Q: The target is a STAS/SEC14 domain-containing protein from a Rhodospirillales bacterium.

Target sequence: MAWEQYIDQEYNCVVVVHKGQWDDVEPLFQLKDLVNRPDHREGMNILRDMRRAQFSSNLNYNWFSAQRSAFLTIDGKLGKCRIANVVGSEAQFGIINQIRLIMDDTWVARMPFMDMLEAKRWLGLPDDYGPDLVPNEITLPFSVK

Starting minibinder: MSKKSSSSITVYLFLDDEDFKKLQKFIEEHSKKGEIELLGAYKIGNYYYVSISPKDRRLFGLR

Predicted structure:
Amino acid sequence: MAWEQYIDQEYNCVVVVHKGQWDDVEPLFQLKDLVNRPDHREGMNILRDMRRAQFSSNLNYNWFSAQRSAFLTIDGKLGKCRIANVVGSEAQFGIINQIRLIMDDTWVARMPFMDMLEAKRWLGLPDDYGPDLVPNEITLPFSVK
Amino acid sequence: MSKKSSSSITVYLFLDDEDFKKLQKFIEEHSKKGEIELLGAYKIGNYYYVSISPKDRRLFGLR
């Protein structure tokens, strides 16, 4: 599993690109990392691109319902915002929509999309925002010292 | 003064080893041109956490 997280102060938006397995760790893992970053602010919208991710069979309604308390804690740190989840299949859409319904009573509005343009419009982003952020391969850096 | 620098984006990456190797090539290329700054990198198990700041947001296709 892998992800890229772009905290964009200009558009008050976080862009997340997922690759590989999106399993029962990932629904909370990336969000926990985000809310602890010094440049994250409550109210930032999230554009999550999941089109290159493979959903694990472990993700189901029962699993997400069991995690609701942990998601409520995260939603409190996210503040009032919108999360657009761009998916690559009808099966992914169905799973994300179930999660949306489970969490429909918080300040965080979640919505699945099949179309990246619709997602960007729902977040109030320009039509040409962000599609270049989803490269065919990981293009970003690093070495450890 | 309210003018921001051209670098209004911080990028945080969680990568496996294969993607980290590609990332090193990207850093080498764009650091040579002065287009990115490494803020931090460390390894946790078989994964890498990396943080960078681009000089220009357009390096990542943001507009």
């Amino acid at each position: 599993m892998a992800w890229e997280q772009y905290i964009d102060q200009e558009y008050n938006c976080v862009v997340v690109v997922h690759k590989g397995q999106w399993d029962d760790v990932e629904p909370l893992f990336q969000l926990k990392d985000l809310v602890n970053r010094p440049d994250h602010r409550e109210g930032m919208n999230i554009l999550r691109d999941m089109r290159r991710a493979q959903f694990s069979s472990n993700l189901n309604y029962n699993w997400f319902s069991a995690q609701r308390s942990a998601f409520l804690t995260i939603d409190g740190k996210l503040g009032k915002c919108r999360i657009a989840n761009v998916v690559g299949s009808e099966a992914q859409f169905g799973i994300i929509n179930q999660i949306r319904l489970i969490m429909d009573d918080t300040w965080v509005a979640r919505m699945p999309f099949m179309d990246m343009l619709e997602a960007k419009r729902w977040l109030g982003l320009p039509d040409d925002y962000g599609p270049d952020l989803v490269p065919n391969e990981i293009t970003l850096p690093f070495s450890v010292k | 003064m309210s003018k921001k620098s051209s670098s209004s984006i911080t990028v945080y990456l969680f990568l496996d080893d294969e993607d980290f190797k590609k990332l090193q090539k990207f850093i080498e290329e764009h650091s040579k041109k002065g287009e990115i700054e490494l803020l931090g990198a460390y390894k946790i198990g078989n994964y890498y956490y990396v943080s960078i700041s681009p000089k220009d947001r357009r390096l990542f296709g943001l507009r």

All structures and outcomes here are computed predictions, with no experiment to confirm them.

The first candidate changes the binder from F to D at position 60, a loop residue resting on target Y6 and L140. How does it fare?

A: It comes out far behind the starting design in the prediction, with no reliable pose. A short, charged side chain probably cannot replace a ring against these largely nonpolar neighbors.

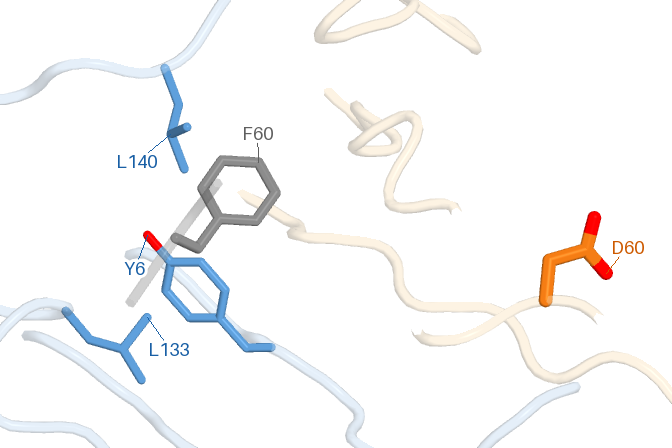
F to D at position 60, with the old side chain gray, the new one orange, and target Y6, L133 and L140 blue. Dashes in these pictures mark polar contacts in a single prediction; the text goes by what most predictions agree on, which may be fewer bonds.

Q: Binder V11, in the first strand, also touches target Y6. What about V to Y at position 11?

A: That falls far behind, and the binder's placement becomes uncertain. Tyrosine may be too bulky here.

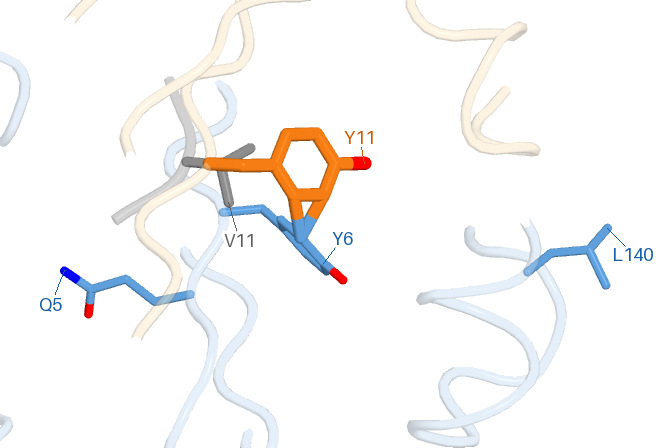
V to Y at position 11, with target Q5, Y6 and L140.

Q: Binder R57 forms salt bridges with target D8 and E10 and leans on target E10 and Y11. What does R to K at position 57 do?

A: It comes out behind. Lysine keeps the salt bridges but loses the packing, suggesting that arginine's broad, flat tip supplies more than charge.

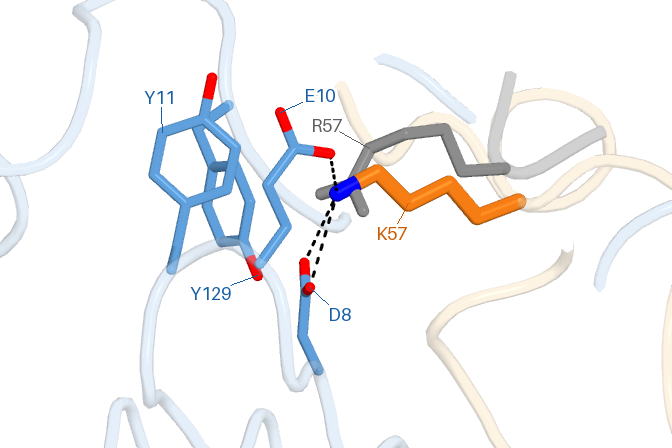
R to K at position 57, with target D8, E10 and Y11.

Q: And F to S at position 14? The ring lies against target M1, W3 and F29, and the backbone hydrogen-bonds to that of W3.

A: The prediction puts it behind. Serine still touches W3 and keeps the backbone bond, but the pose shifts and the F29 contact disappears. New hydrogen bonds from binder S14 and Y47 to the target's M1 backbone apparently cannot make up for the ring.

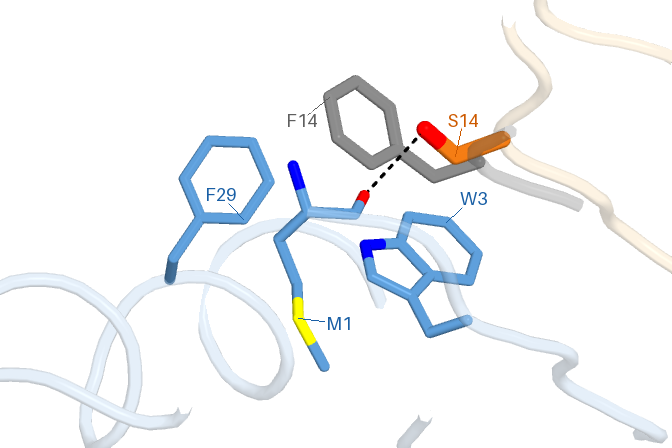
F to S at position 14, with target M1, W3 and F29.

Q: Binder I9 sits against target D8. How does I to Q at position 9 compare?

A: It ends up far behind, without a dependable pose. The D8 contact alone doesn't explain this, though branched isoleucine may help hold the strand's shape.

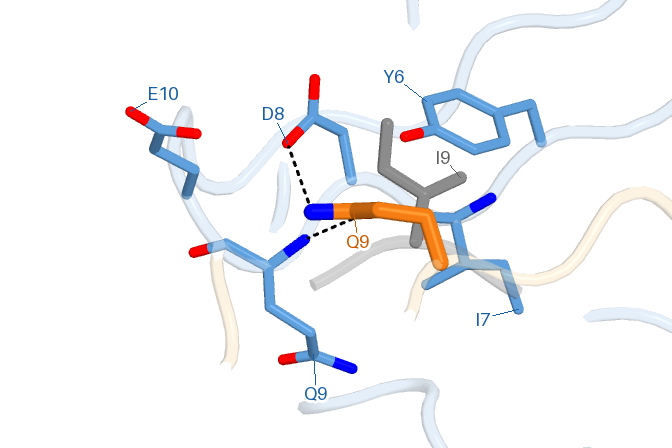
I to Q at position 9, with target Y6, D8 and Q9.

Q: What about V to L at position 11, where valine meets target Y6?

A: This candidate lands far behind and cannot be placed with confidence. Since leucine and tyrosine both lose, the site seems to need valine's small size or its preference for strands.

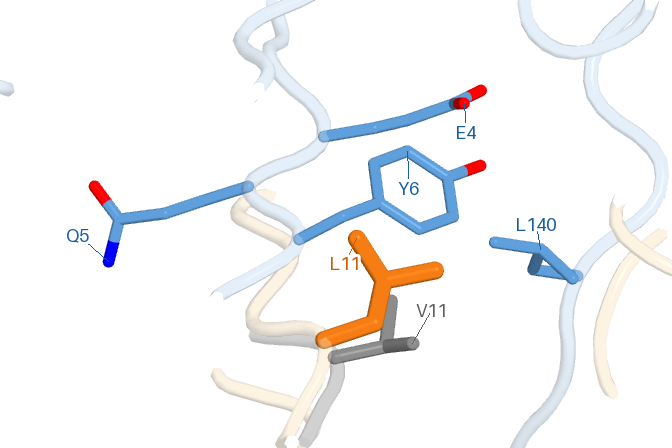
V to L at position 11, with target E4, Y6 and L140.

Q: Binder Y12 pairs its backbone with target Q5, touches target I7, R37 and D39, and hydrogen-bonds to D39. What follows from Y to G at position 12?

A: It comes out behind, with the pose in doubt. Glycine removes the side chain and probably loosens the strand too.

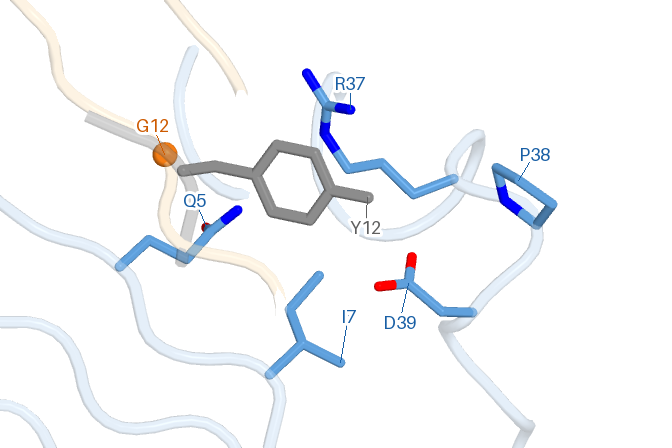
Y to G at position 12, with target Q5, I7, R37 and D39.

Q: Next is L to F at position 62, in a binder loop touching target Y129 and G130. What happens?

A: It comes out ahead in the prediction and becomes the running best. Phenylalanine keeps those contacts and also reaches target Y6, V15 and P131, likely filling a nonpolar hollow more fully. Binder R57 meanwhile stops touching target Y11.

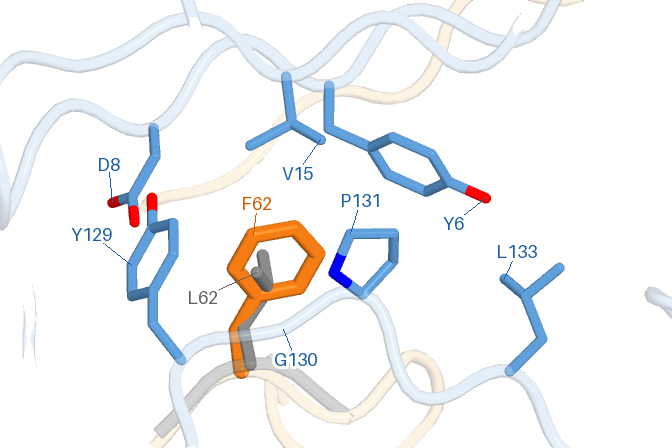
L to F at position 62, with target Y6, V15, Y129, G130 and P131.

Q: In this design, binder F60 rests on target Y6 and I138. What about F to G at position 60?

A: It falls far behind the running best, and no trustworthy pose emerges. Together with the aspartate result, this points to loss of the ring as the likely problem.

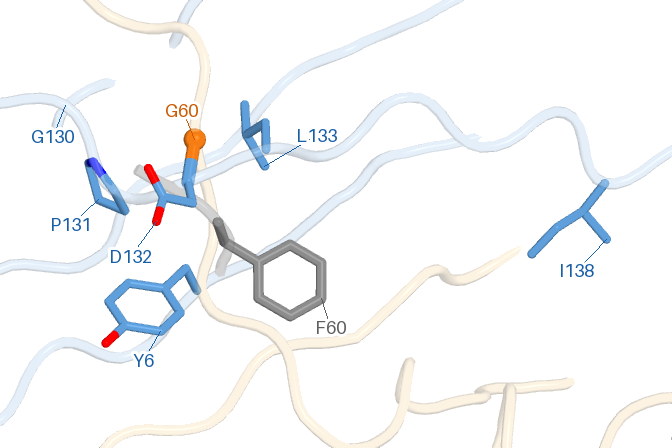
F to G at position 60, with target Y6, L133 and I138.

Q: Binder L13 contacts target E4 and F142. How does L to F at position 13 do?

A: The prediction places it ahead, so it joins F62 in the running best. The ring adds target P141 to those contacts, and its wider surface may be what helps. Elsewhere, binder I9 gains contact with target Y6, while binder D19 loses target F142.

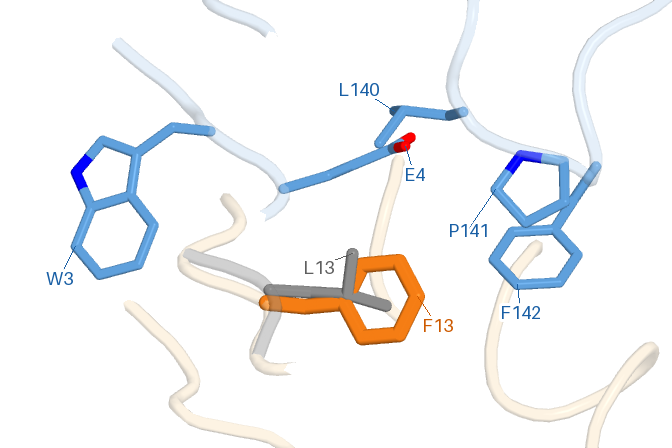
L to F at position 13, with target E4, P141 and F142.

Q: What about F to K at position 14, replacing the ring against target M1, W3 and F29?

A: That comes out far behind. Lysine forms salt bridges with target D23 and E26, and its backbone pairs with target M1 instead of W3. The strand slips: binder S8 leaves target Q9 and takes over binder T10's bonds to target I7 and D39. The new charge pairs seem a poor trade for the aromatic packing and original alignment.

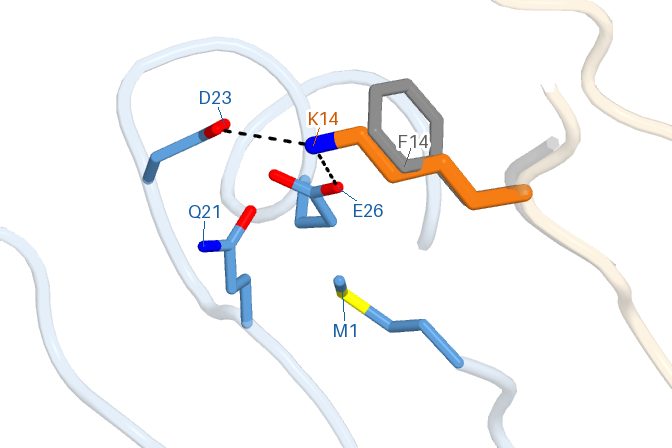
F to K at position 14, with target M1, D23 and E26.

Q: And F to K at position 13, where the ring touches target E4, P141 and F142?

A: It finishes far behind. The binder adopts a different pose, with lysine forming salt bridges to target D23 and E26 and a hydrogen bond to the target's Q21 backbone. That acidic patch may draw a positive charge on this strand out of place.

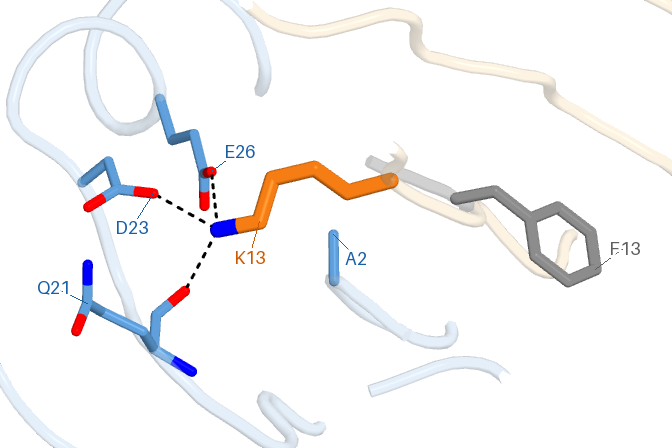
F to K at position 13, with target Q21, D23 and E26.

Q: Binder F26, in the first helix, only grazes target F142 in the running best. What does F to E at position 26 do?

A: It comes out about level and is not kept. Glutamate just brushes target T139, while binder Y12 gains packing on target Q5 and binder G61 a backbone bond with target G130. Position 26 probably contributes little to the interface.

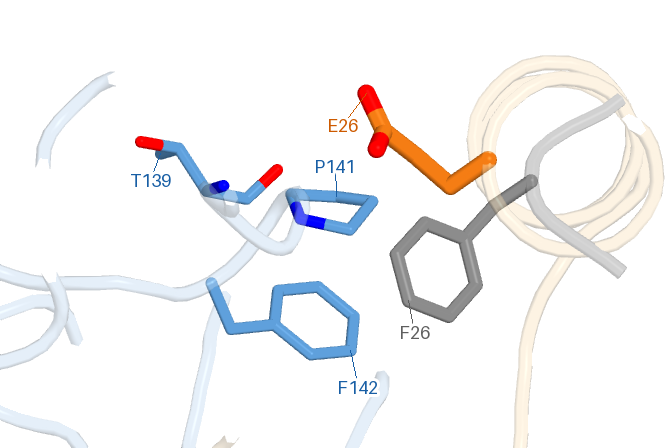
F to E at position 26, with target T139, P141 and F142.

Q: Binder R63 touches target P126 and forms a salt bridge with target D128. What about R to N at position 63?

A: The two designs are roughly even, so arginine stays. Asparagine hydrogen-bonds to D128, which may be enough at the chain's end.

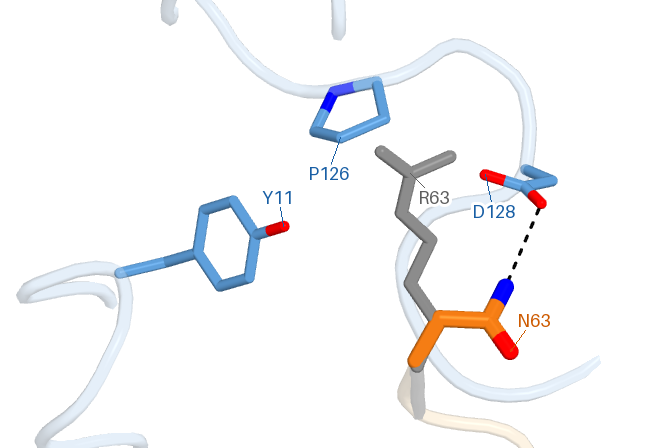
R to N at position 63, with target P126 and D128.

Q: How about F to Y at position 62, among target Y6, V15, Y129, G130 and P131?

A: It comes out far behind in the prediction. Tyrosine touches the same residues, so the contacts don't explain the drop. Possibly its hydroxyl is buried without a hydrogen-bond partner.

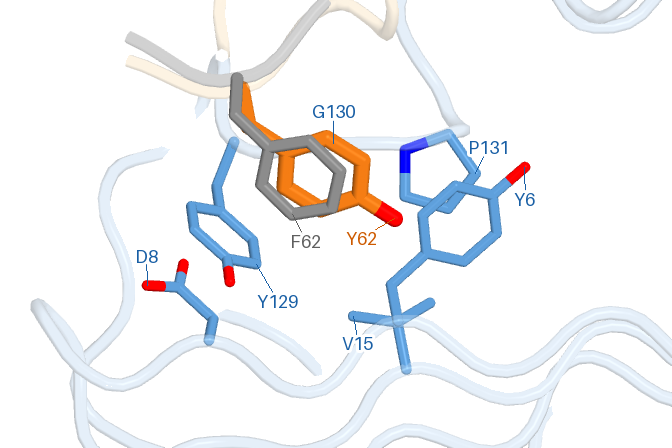
F to Y at position 62, with target Y6, V15, Y129, G130 and P131.

Q: And F to Y at position 13, against target E4, P141 and F142?

A: This one comes out ahead and becomes the running best. Tyrosine packs only against E4, so the contacts leave the gain unexplained. A hydroxyl might suit a partly exposed site beside an acidic residue.

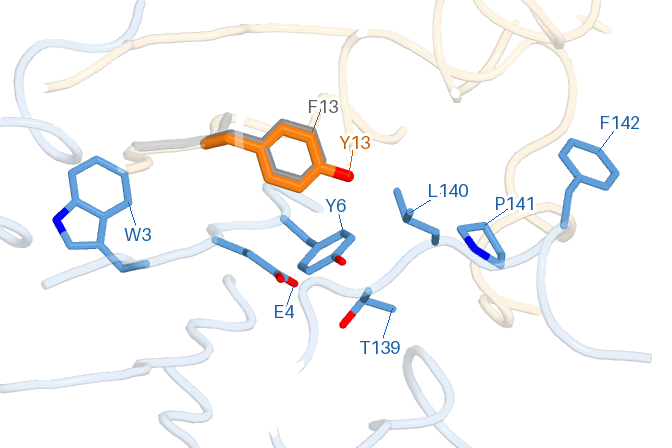
F to Y at position 13, with target E4, P141 and F142.

Q: Binder L15 makes only light contact with target A2 and W3. What happens with L to Y at position 15?

A: It drops far behind, with no well-defined pose. Such faint contacts offer little explanation, but the larger ring could crowd the target or disturb the binder's own fold.

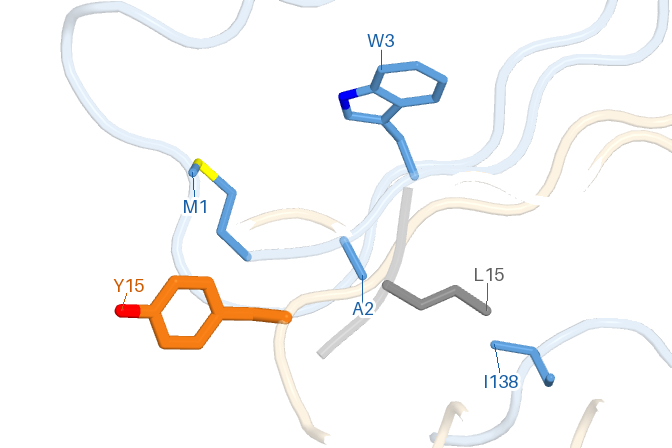
L to Y at position 15, with target M1, A2 and W3.

Q: Binder S8, in a loop, shares a backbone hydrogen bond with target Q9. What about S to Q at position 8?

A: It comes out behind. Glutamine holds no consistent contact with the target. Binder L23 now touches target F142 and binder F62 touches target D8, but these apparently don't offset the lost bond.

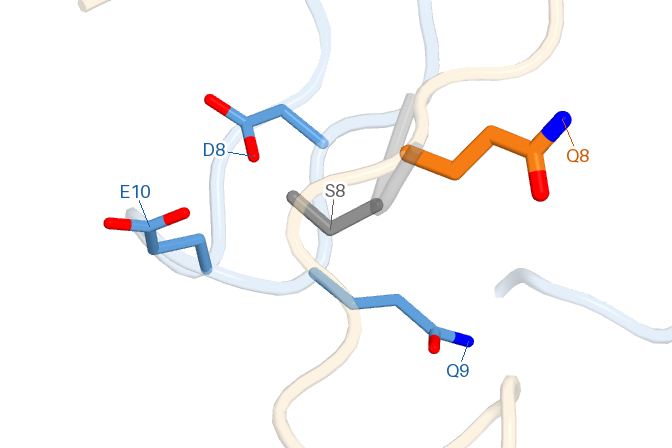
S to Q at position 8, with target D8, Q9 and E10.

Q: Which design is best overall?

A: The one carrying L to F at position 62 and L to Y at position 13, the latter reached by way of phenylalanine. It comes out far ahead of the start, with a confidently predicted interface.

Final sequence: MSKKSSSSITVYYFLDDEDFKKLQKFIEEHSKKGEIELLGAYKIGNYYYVSISPKDRRLFGFR

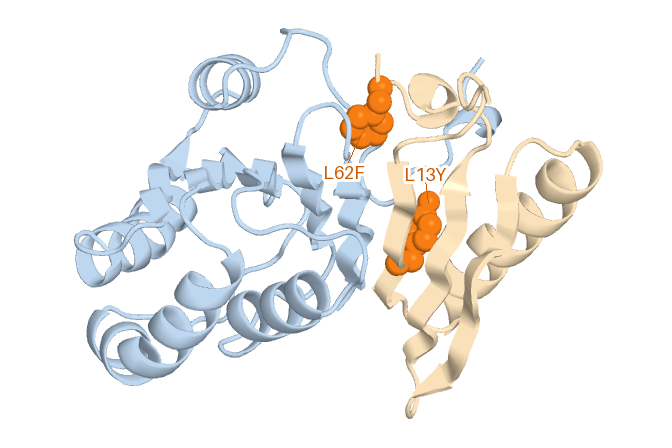
The final complex, with the target pale blue, the binder pale orange, and the side chains that differ from the start as orange spheres.

Q: What does this target want from a binder?

A: The predictions favor a binder strand that pairs backbone to backbone with the target, joining binder positions 8, 10, 12 and 14 to target Q9, I7, Q5 and W3. Along it, they prefer serine at 8, isoleucine at 9 and compact valine at 11. Aromatic rings follow: tyrosine at 12 reaching target D39, tyrosine at 13 beside target E4, and phenylalanine at 14 against target M1, W3 and F29.

In the binder's closing loop, they favor phenylalanines at 60 and 62 around target Y6, and arginine at 57 facing target D8 and E10. Binder positions 26 and 63 look more forgiving, though each has only one change to judge by.

The predictions argue against larger side chains at binder positions 8, 11 and 15, glutamine at 9, lysine at 13, 14 or 57, and losing the ring at 12, 14 or 60. They also show that a small addition depends on its setting: the hydroxyl that helps at position 13 is costly at position 62.